Researcher: The target is a bacterial acyl-CoA thioesterase.
Its sequence: MTEMVLPPDTNHHGTVFGGRVLQWIDIAGAISARRHSKSKVVTASIDDMHFLIPIGLGDTVVIRASVNYTHRTSMEVGVRIEREPPTCDSREHAATAYLTFVAIDDEGRPMDIPPVRPETDEEKRRYRDAETRRTFRLQRRRLLKERRG
The starting binder, a two-helix minibinder: NEAILEQYIDLEDVVKQRIAQVRRQLKKAKEDDDADEDKIEILEDILASLEAFLDDVEERIEELREELSQ

Backbone model:
């Protein structure tokens, strides 16, 4: 997914709004998730999100999303954003996020999805890392429910 | 870096708005006489996850404010 940074995307200093970056990440992630599950999806969590360098007016952003991990009805999508300045063909890693999507049917109920099959060493590493993030997410969700409780 | 901090501050606002939206969806789902327990559970999980993410964003904002004040 490729976008150009336009004036409405930026503050008065020409830096992109964080919410706009989230929108790109969510859209790219959802497209990747729908292609995998062949269903509607919902964003179940934003597991990690880091802004590394500012993205500016007139930059081209290249957004890459891939399904790293599946568990029954859910999948983790890793999203990477790179920026390309308007007058230079250099790419810089500008943001990273990991999101969890749940596949849903027409009635909005979770549905089982095909498992990912990691083949390369890099895909296997992404799978293991995603499994670890899921473990921490579930532990943290339990702790937050206890705080409310 | 002030530009990164501004990105996180805007993100904080957007996440708060999404939390409010999910809370409204959850309220409507619970009021339906034909309430679907599976839909309610996924909305509750989404809400908990968004609240966890908001905590992370607010922590990052505080860290950045400390760095900029030094």
């Amino acid at each position: 997914m490729t976008e150009m940074v336009l004036p409405p995307d930026t503050n008065h200093h020409g830096t992109v709004f964080g919410g706009r970056v989230l929108q790109w990440i969510d859209i790219a992630g959802a497209i990747s998730a729908r292609r995998h599950s062949k269903s509607k999806v919902v964003t179940a969590s934003i597991d990690d999100m880091h802004f590394l360098i500012p993205i500016g007016l007139g930059d081209t952003v290249v957004i890459r999303a891939s399904v790293n991990y599946t568990h029954r009805t859910s999948m983790e999508v890793g999203v990477r954003i790179e920026r390309e300045p308007p007058t230079c063909d250099s790419r810089e890693h500008a943001a990273t996020a990991y999101l969890t999507f749940v596949a849903i049917d027409d009635e909005g109920r979770p549905m089982d999805i095909p498992p990912v099959r990691p083949e390369t060493d890099e895909e296997k590493r992404r799978y293991r890392d995603a499994e670890t993030r899921r473990t921490f997410r579930l532990q943290r969700r339990r702790l937050l429910k206890e705080r409310r409780g | 870096n002030e530009a990164i901090l501004e990105q996180y501050i805007d993100l904080e606002d957007v996440v708060k708005q999404r939390i409010a939206q999910v809370r409204r969806q959850l309220k409507k789902a619970k009021e339906d006489d034909d309430a679907d327990e599976d839909k309610i559970e996924i909305l509750e999980d989404i809400l908990a996850s968004l609240e966890a993410f908001l905590d992370d964003v607010e922590e990052r904002i505080e860290e950045l404010r400390e760095e900029l004040s030094q």
Where is the site?

Modeller: It spans target Gly18 to Asp26, a strand and loop from Val42 to Pro54, Val102 to Pro110, and a basic helix from Arg137 to Arg148. Every structure and outcome here is a prediction, with no measurement behind it.

Researcher: The first trial changes the binder by Tyr8Arg + Arg18Glu + Asp36Trp + Phe53Leu. Tyr8 hydrogen-bonds to target Phe51's backbone, Arg18 and Asp36 form salt bridges with target Asp26 and Arg109, and Phe53 rests on target Ile46 and Met49.

Modeller: Predicted binding is far weaker, and the binder has no reliable placement. Losing charge pairs and aromatic packing together probably costs too much.

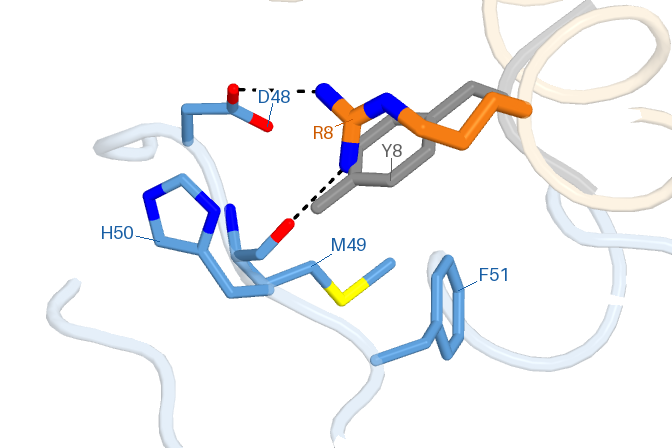
Tyr8Arg near target Met49, His50 and Phe51, with the old side chain gray, the new orange and the target blue. These views use one predicted model apiece and draw its polar contacts as dashes; some don't hold up in repeat predictions, and the text doesn't count them.

Researcher: What about Asp10Gly + Leu11Ile + Leu47Ala + Phe53Asp? Asp10 hydrogen-bonds to the backbone of target Gly18 and Gly19, Leu11 touches target Leu22, Met49 and Phe51, Leu47 has no steady partner, and Phe53 covers its hydrophobic patch.

Modeller: The modelled interface deteriorates sharply. Ile11 keeps those partners, but Gly10 loses the hydrogen bonds. Asp53 gains polar contacts yet leaves target Met49 and nears target Asp47, which may repel it.

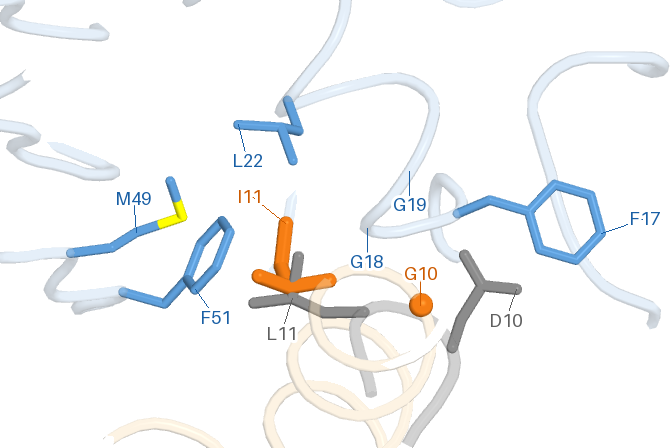
Leu11Ile and Asp10Gly beside target Gly18, Gly19, Leu22, Met49 and Phe51.

Researcher: Next is Asp10Ser + Ala48Leu. Asp10 also lies against target Phe17, and Ala48 against target Arg141.

Modeller: This ranks better and becomes the current lead. Ser10 keeps the backbone hydrogen bonds, while Leu48 extends to target Lys145 and Arg148, whose long carbon chains offer nonpolar surface. Either substitution could be responsible.

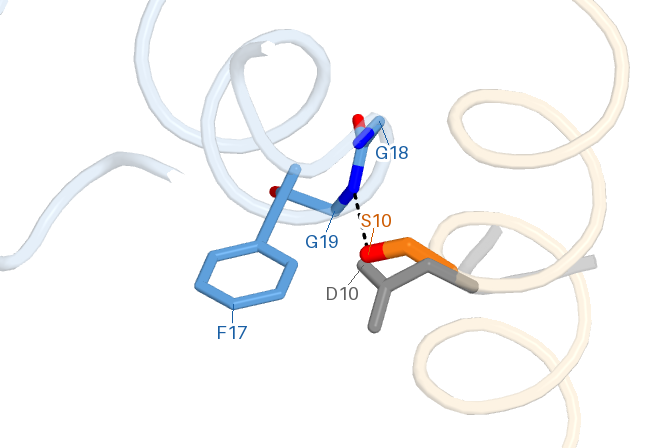
Asp10Ser beside target Phe17, Gly18 and Gly19.

Researcher: And Asp36Glu, at the salt bridge with target Arg109?

Modeller: Predicted binding is essentially unchanged, so Asp36 stays. Glutamate makes the same bridge, suggesting that either length serves.

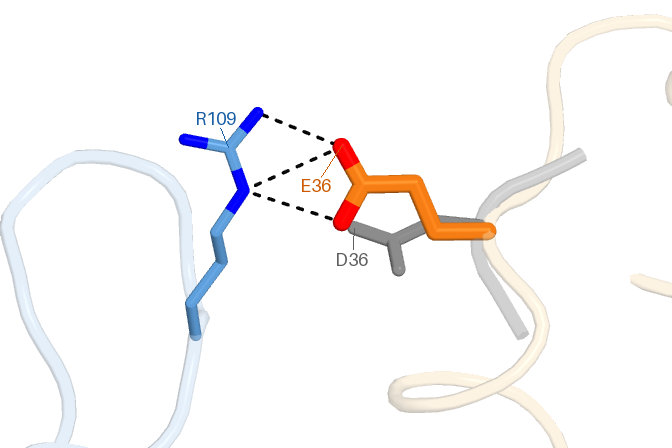
Asp36Glu beside target Arg109.

Researcher: Arg18Met replaces the partner of target Asp26. What happens?

Modeller: It is predicted to bind more weakly. Methionine only grazes target Leu22 and Ile46, apparently too little to replace a charge pair.

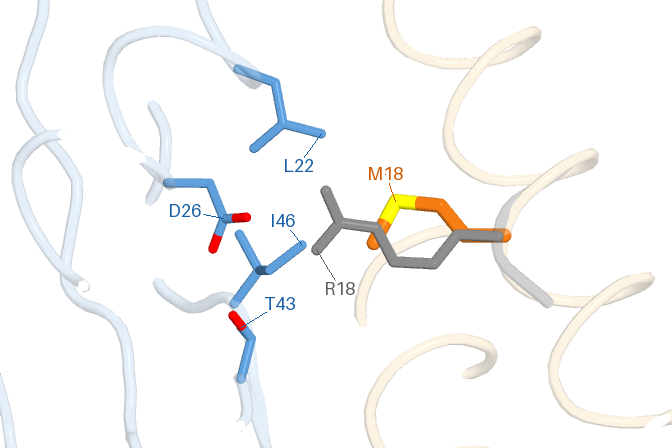
Arg18Met near target Leu22, Asp26 and Ile46.

Researcher: What of Tyr8Phe? Tyr8 both packs against target Phe51 and hydrogen-bonds to its backbone.

Modeller: Predicted binding is reduced. The ring still packs, but the hydrogen bond disappears, so the hydroxyl seems to matter.

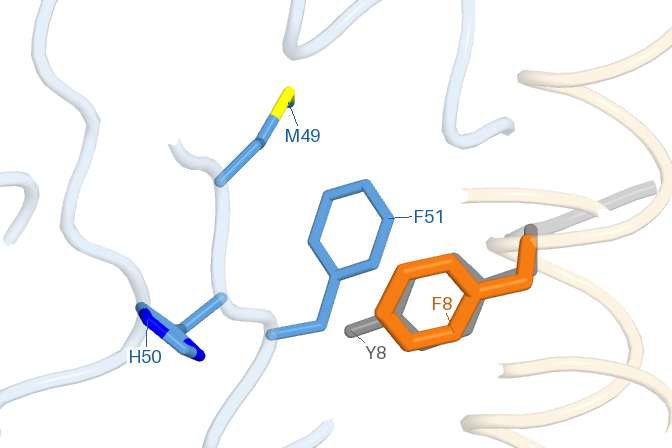
Tyr8Phe beside target Met49, His50 and Phe51.

Researcher: Consider Asn1Leu + Tyr8Asp + Ile46Met + Leu48Val. Asn1 brushes target Pro54, Tyr8 holds target Phe51, binder Ile46 meets target Ala44, and Leu48 lies along the basic helix.

Modeller: The design ranks worse. Met46 keeps its contact, and Val48 trades target Arg148 for Leu144. Asp8 scarcely reaches target Phe51, a plausible cause, though not an isolated one.

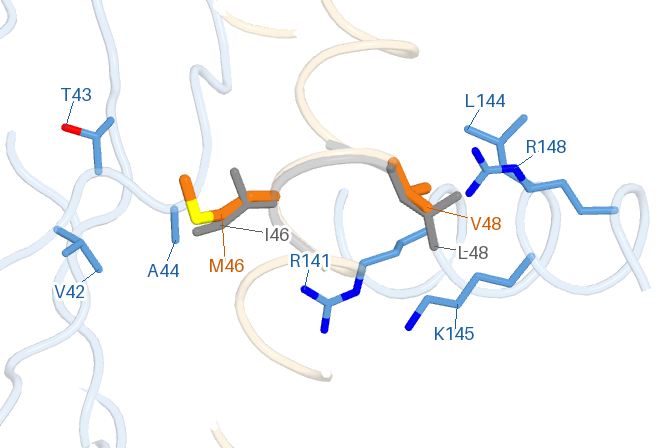
Leu48Val and Ile46Met with target Ala44, Arg141, Leu144, Lys145 and Arg148.

Researcher: How does Arg18Tyr fare, again at the bridge to target Asp26?

Modeller: Weaker binding is predicted. Tyrosine hydrogen-bonds to Asp26 and leans on target Leu22, but a neutral donor seems a poor replacement for arginine.

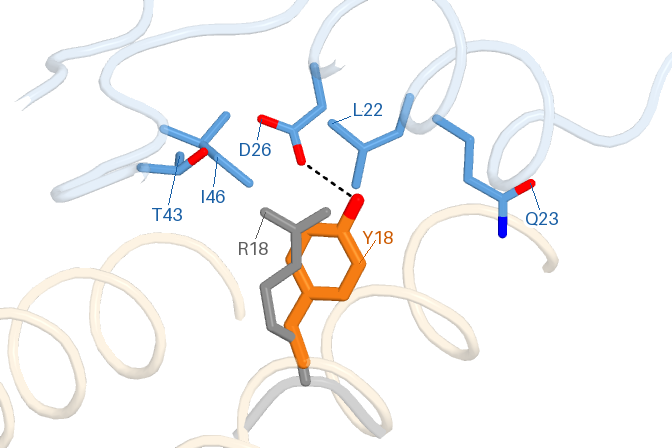
Arg18Tyr near target Leu22, Gln23 and Asp26.

Researcher: Then Phe53Tyr + Asp55Leu? Phe53 sits on target Ile46 and Met49, and Asp55 is just within reach of target Arg140.

Modeller: The modelled interface deteriorates. Both new residues have the same contacts as the old, leaving the result unexplained.

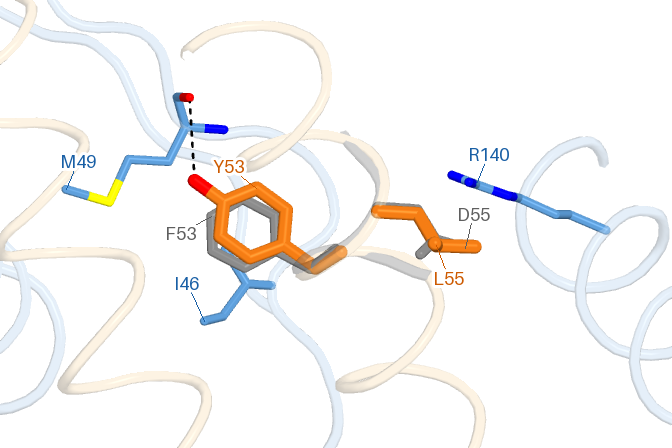
Phe53Tyr and Asp55Leu with target Ile46, Met49 and Arg140.

Researcher: Ile42Leu alters a residue resting on target Val102. How does it compare?

Modeller: It is predicted to bind more tightly and is carried forward. Leu42 touches target Val102 and Pro110 together, whereas isoleucine in earlier variants tends to exchange one for the other. Branching farther from the backbone probably lets leucine span both.

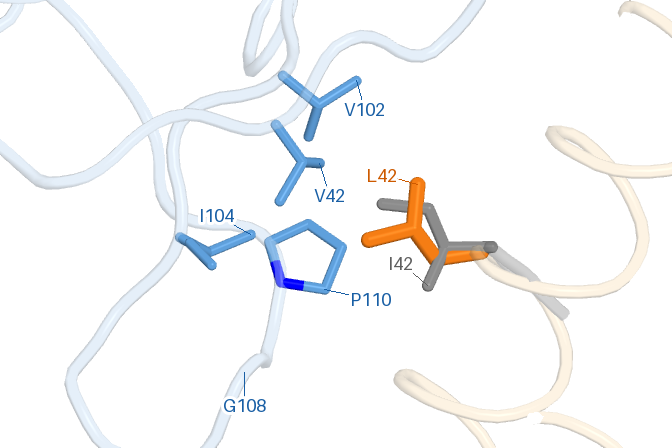
Ile42Leu among target Val102, Ile104 and Pro110.

Researcher: Now Leu11Ile + Asp38Tyr + Leu50Arg + Ala52Lys. Leu11 touches target Gly18, Leu22, Met49 and Phe51. Asp38 and Leu50 skim target Pro110 and Ile46, and Ala52 sits against target Arg140, hydrogen-bonding through its own backbone.

Modeller: This ranks far worse. Ile11 loses target Leu22, and Tyr38 and Arg50 make little contact. Lys52 loses the hydrogen bond and puts positive charge beside Arg140, so repulsion may contribute.

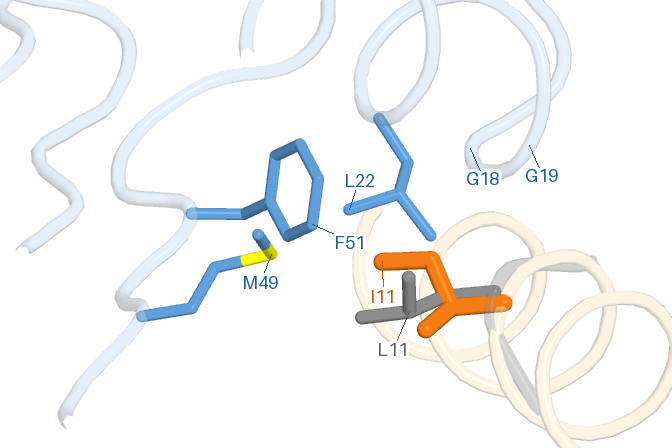
Leu11Ile among target Gly18, Leu22, Met49 and Phe51.

Researcher: What about Gln7Glu + Arg18Lys + Glu51Asp + Phe53Leu? Gln7 touches target Thr15, Val16 and Phe51 and hydrogen-bonds to target Ile55's backbone. Arg18 and Glu51 pair with target Asp26 and Arg148, and Phe53 covers target Ile46 and Met49.

Modeller: Predicted binding is greatly reduced. Asp51 keeps its bridge, but Lys18 makes none, Glu7 retains only target Phe51, and Leu53 only target Ile46. Chemically conservative changes can apparently add up to a large loss.

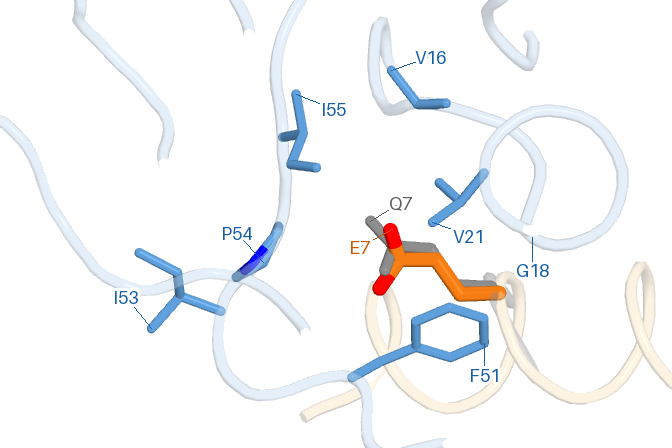
Gln7Glu near target Val16, Phe51 and Ile55.

Researcher: And Tyr8Phe + Ile46Val, at the contacts with target Phe51 and Ala44?

Modeller: Predicted binding is weaker. Val46 still meets Ala44, while Phe8 again lacks the hydrogen bond. Tyr8Phe alone also ranks worse, so valine need not be at fault.

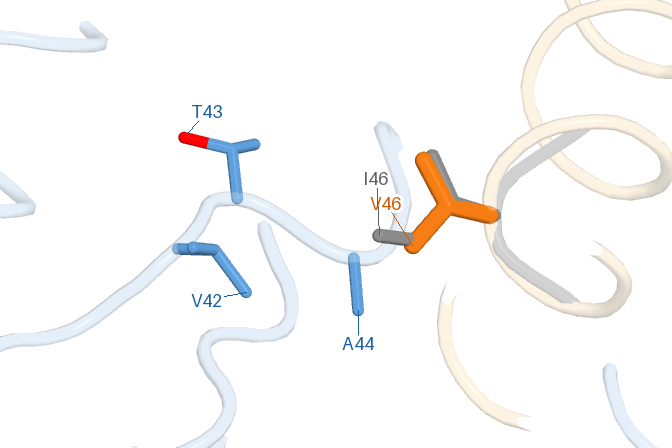
Ile46Val beside target Val42, Thr43 and Ala44.

Researcher: Next, Ser10Arg + Asp36Asn. Ser10 hydrogen-bonds to target Gly18 and Gly19, and Asp36 pairs with target Arg109.

Modeller: The pair ranks worse. Arg10 keeps only packing against target Phe17, and Asn36 touches Arg109 without a salt bridge. Either polar loss could account for it.

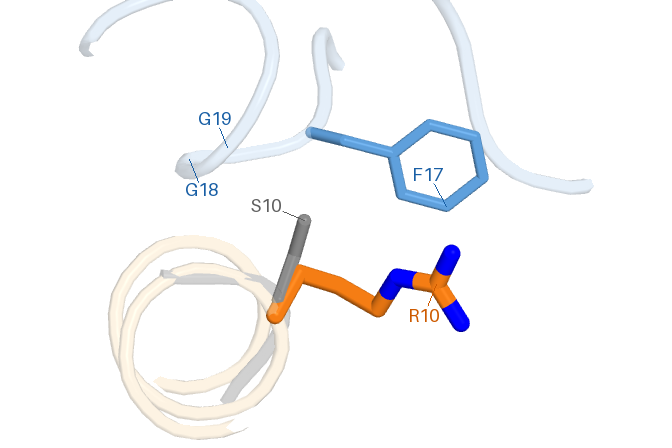
Ser10Arg beside target Phe17, Gly18 and Gly19.

Researcher: Take Ala3Thr + Gln7Met + Arg18Leu + Asp56Leu. Ala3 touches target Pro54, Gln7 hydrogen-bonds to target Ile55, and Arg18 and Asp56 bridge to target Asp26 and Arg140.

Modeller: The design is predicted to bind more weakly. Thr3 adds target Thr15, and Met7 packs against target Thr15, Gly18 and Phe51 without the hydrogen bond. The leucines abolish their salt bridges, which is the likelier cost.

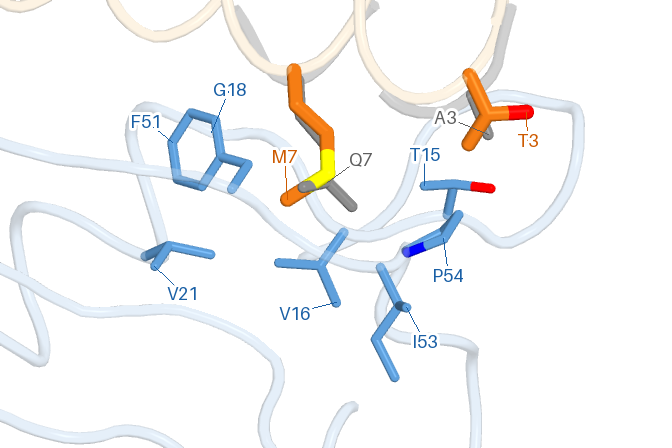
Gln7Met and Ala3Thr near target Thr15, Gly18, Phe51 and Pro54.

Researcher: Glu51Arg reverses the charge paired with target Arg148. What follows?

Modeller: It ranks about the same, and Glu51 stays. Arg51 has no lasting target contact. That bridge appears dispensable, perhaps because it is exposed to water.

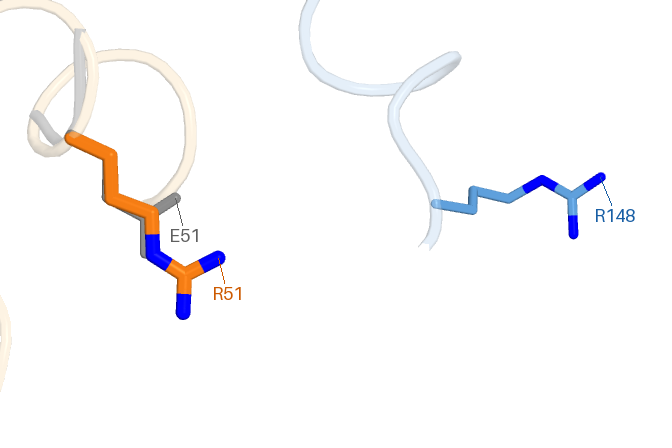
Glu51Arg near target Arg148.

Researcher: What of Gln7Met + Leu50Phe + Asp55Glu + Glu66Ala? Gln7 lies by target Thr15, Val16, Phe51 and Ile55. Leu50 and Asp55 hardly reach target Ile46 and Arg140, and Glu66 has no steady partner.

Modeller: The modelled interface improves, making this the current lead. Met7 rests on target Thr15 and Phe51, Phe50 settles against target Ile46, and Glu55 forms salt bridges with target Arg140 and Arg147. Ala66 stays clear. The extra reach at 50 and 55 plausibly helps, but no substitution is isolated.

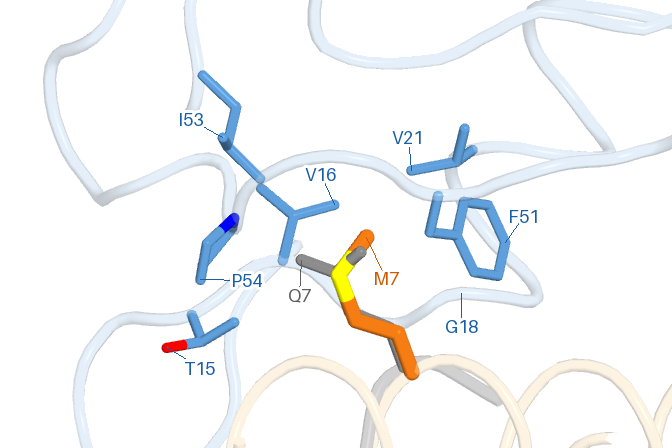
Gln7Met near target Thr15, Val16 and Phe51.

Researcher: And Glu6Met + Ile46Arg? Glu6 hydrogen-bonds to target Asn11, and binder Ile46 touches target Ala44.

Modeller: Predicted binding is about unchanged, so neither is kept. Met6 loses the hydrogen bond, while Arg46 adds target Val42 and a hydrogen bond to target Thr43's backbone. The effects may cancel, or both may be small.

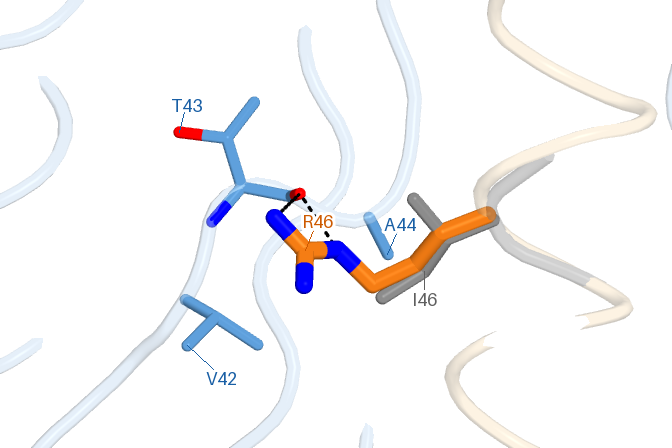
Ile46Arg beside target Val42, Thr43 and Ala44.

Researcher: Which design is best overall?

Modeller: The one carrying Gln7Met + Asp10Ser + Ile42Leu + Ala48Leu + Leu50Phe + Asp55Glu + Glu66Ala. It ranks far better than the start, with a confidently predicted interface.
Its sequence: NEAILEMYISLEDVVKQRIAQVRRQLKKAKEDDDADEDKIELLEDILLSFEAFLEDVEERIEELRAELSQ

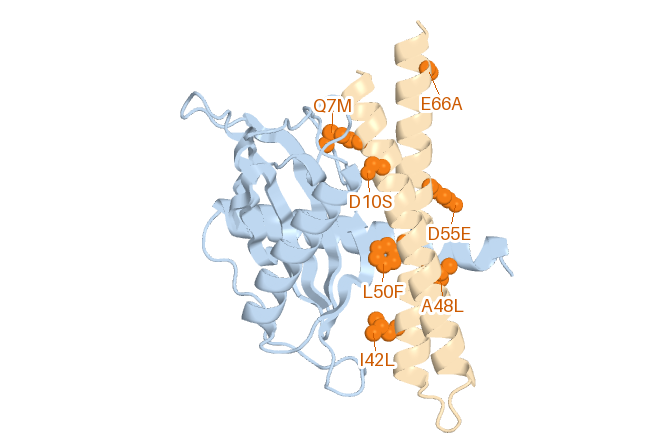
The final complex, with the target pale blue, the binder pale orange and side chains that differ from the start as orange spheres.

Researcher: So what does this target want from a binder?

Modeller: On the binder's first helix, the predictions favor tyrosine at 8 for target Phe51, a small hydrogen-bonding residue at 10 for target Gly18 and Gly19, and arginine at 18 for target Asp26. On the second, they favor leucine at 42, spanning target Val102 and Pro110. Single substitutions support the choices at 8, 18 and 42.

Less directly, they favor leucine at binder positions 11 and 48, phenylalanines at 50 and 53 over target Ile46, and acids at 36, 55 and 56 facing target arginines. Binder position 51 seems tolerant, and 46 may be too. They argue against removing Tyr8's hydroxyl or replacing Arg18 and, more tentatively, against putting positive charge at 52 or shrinking Phe53.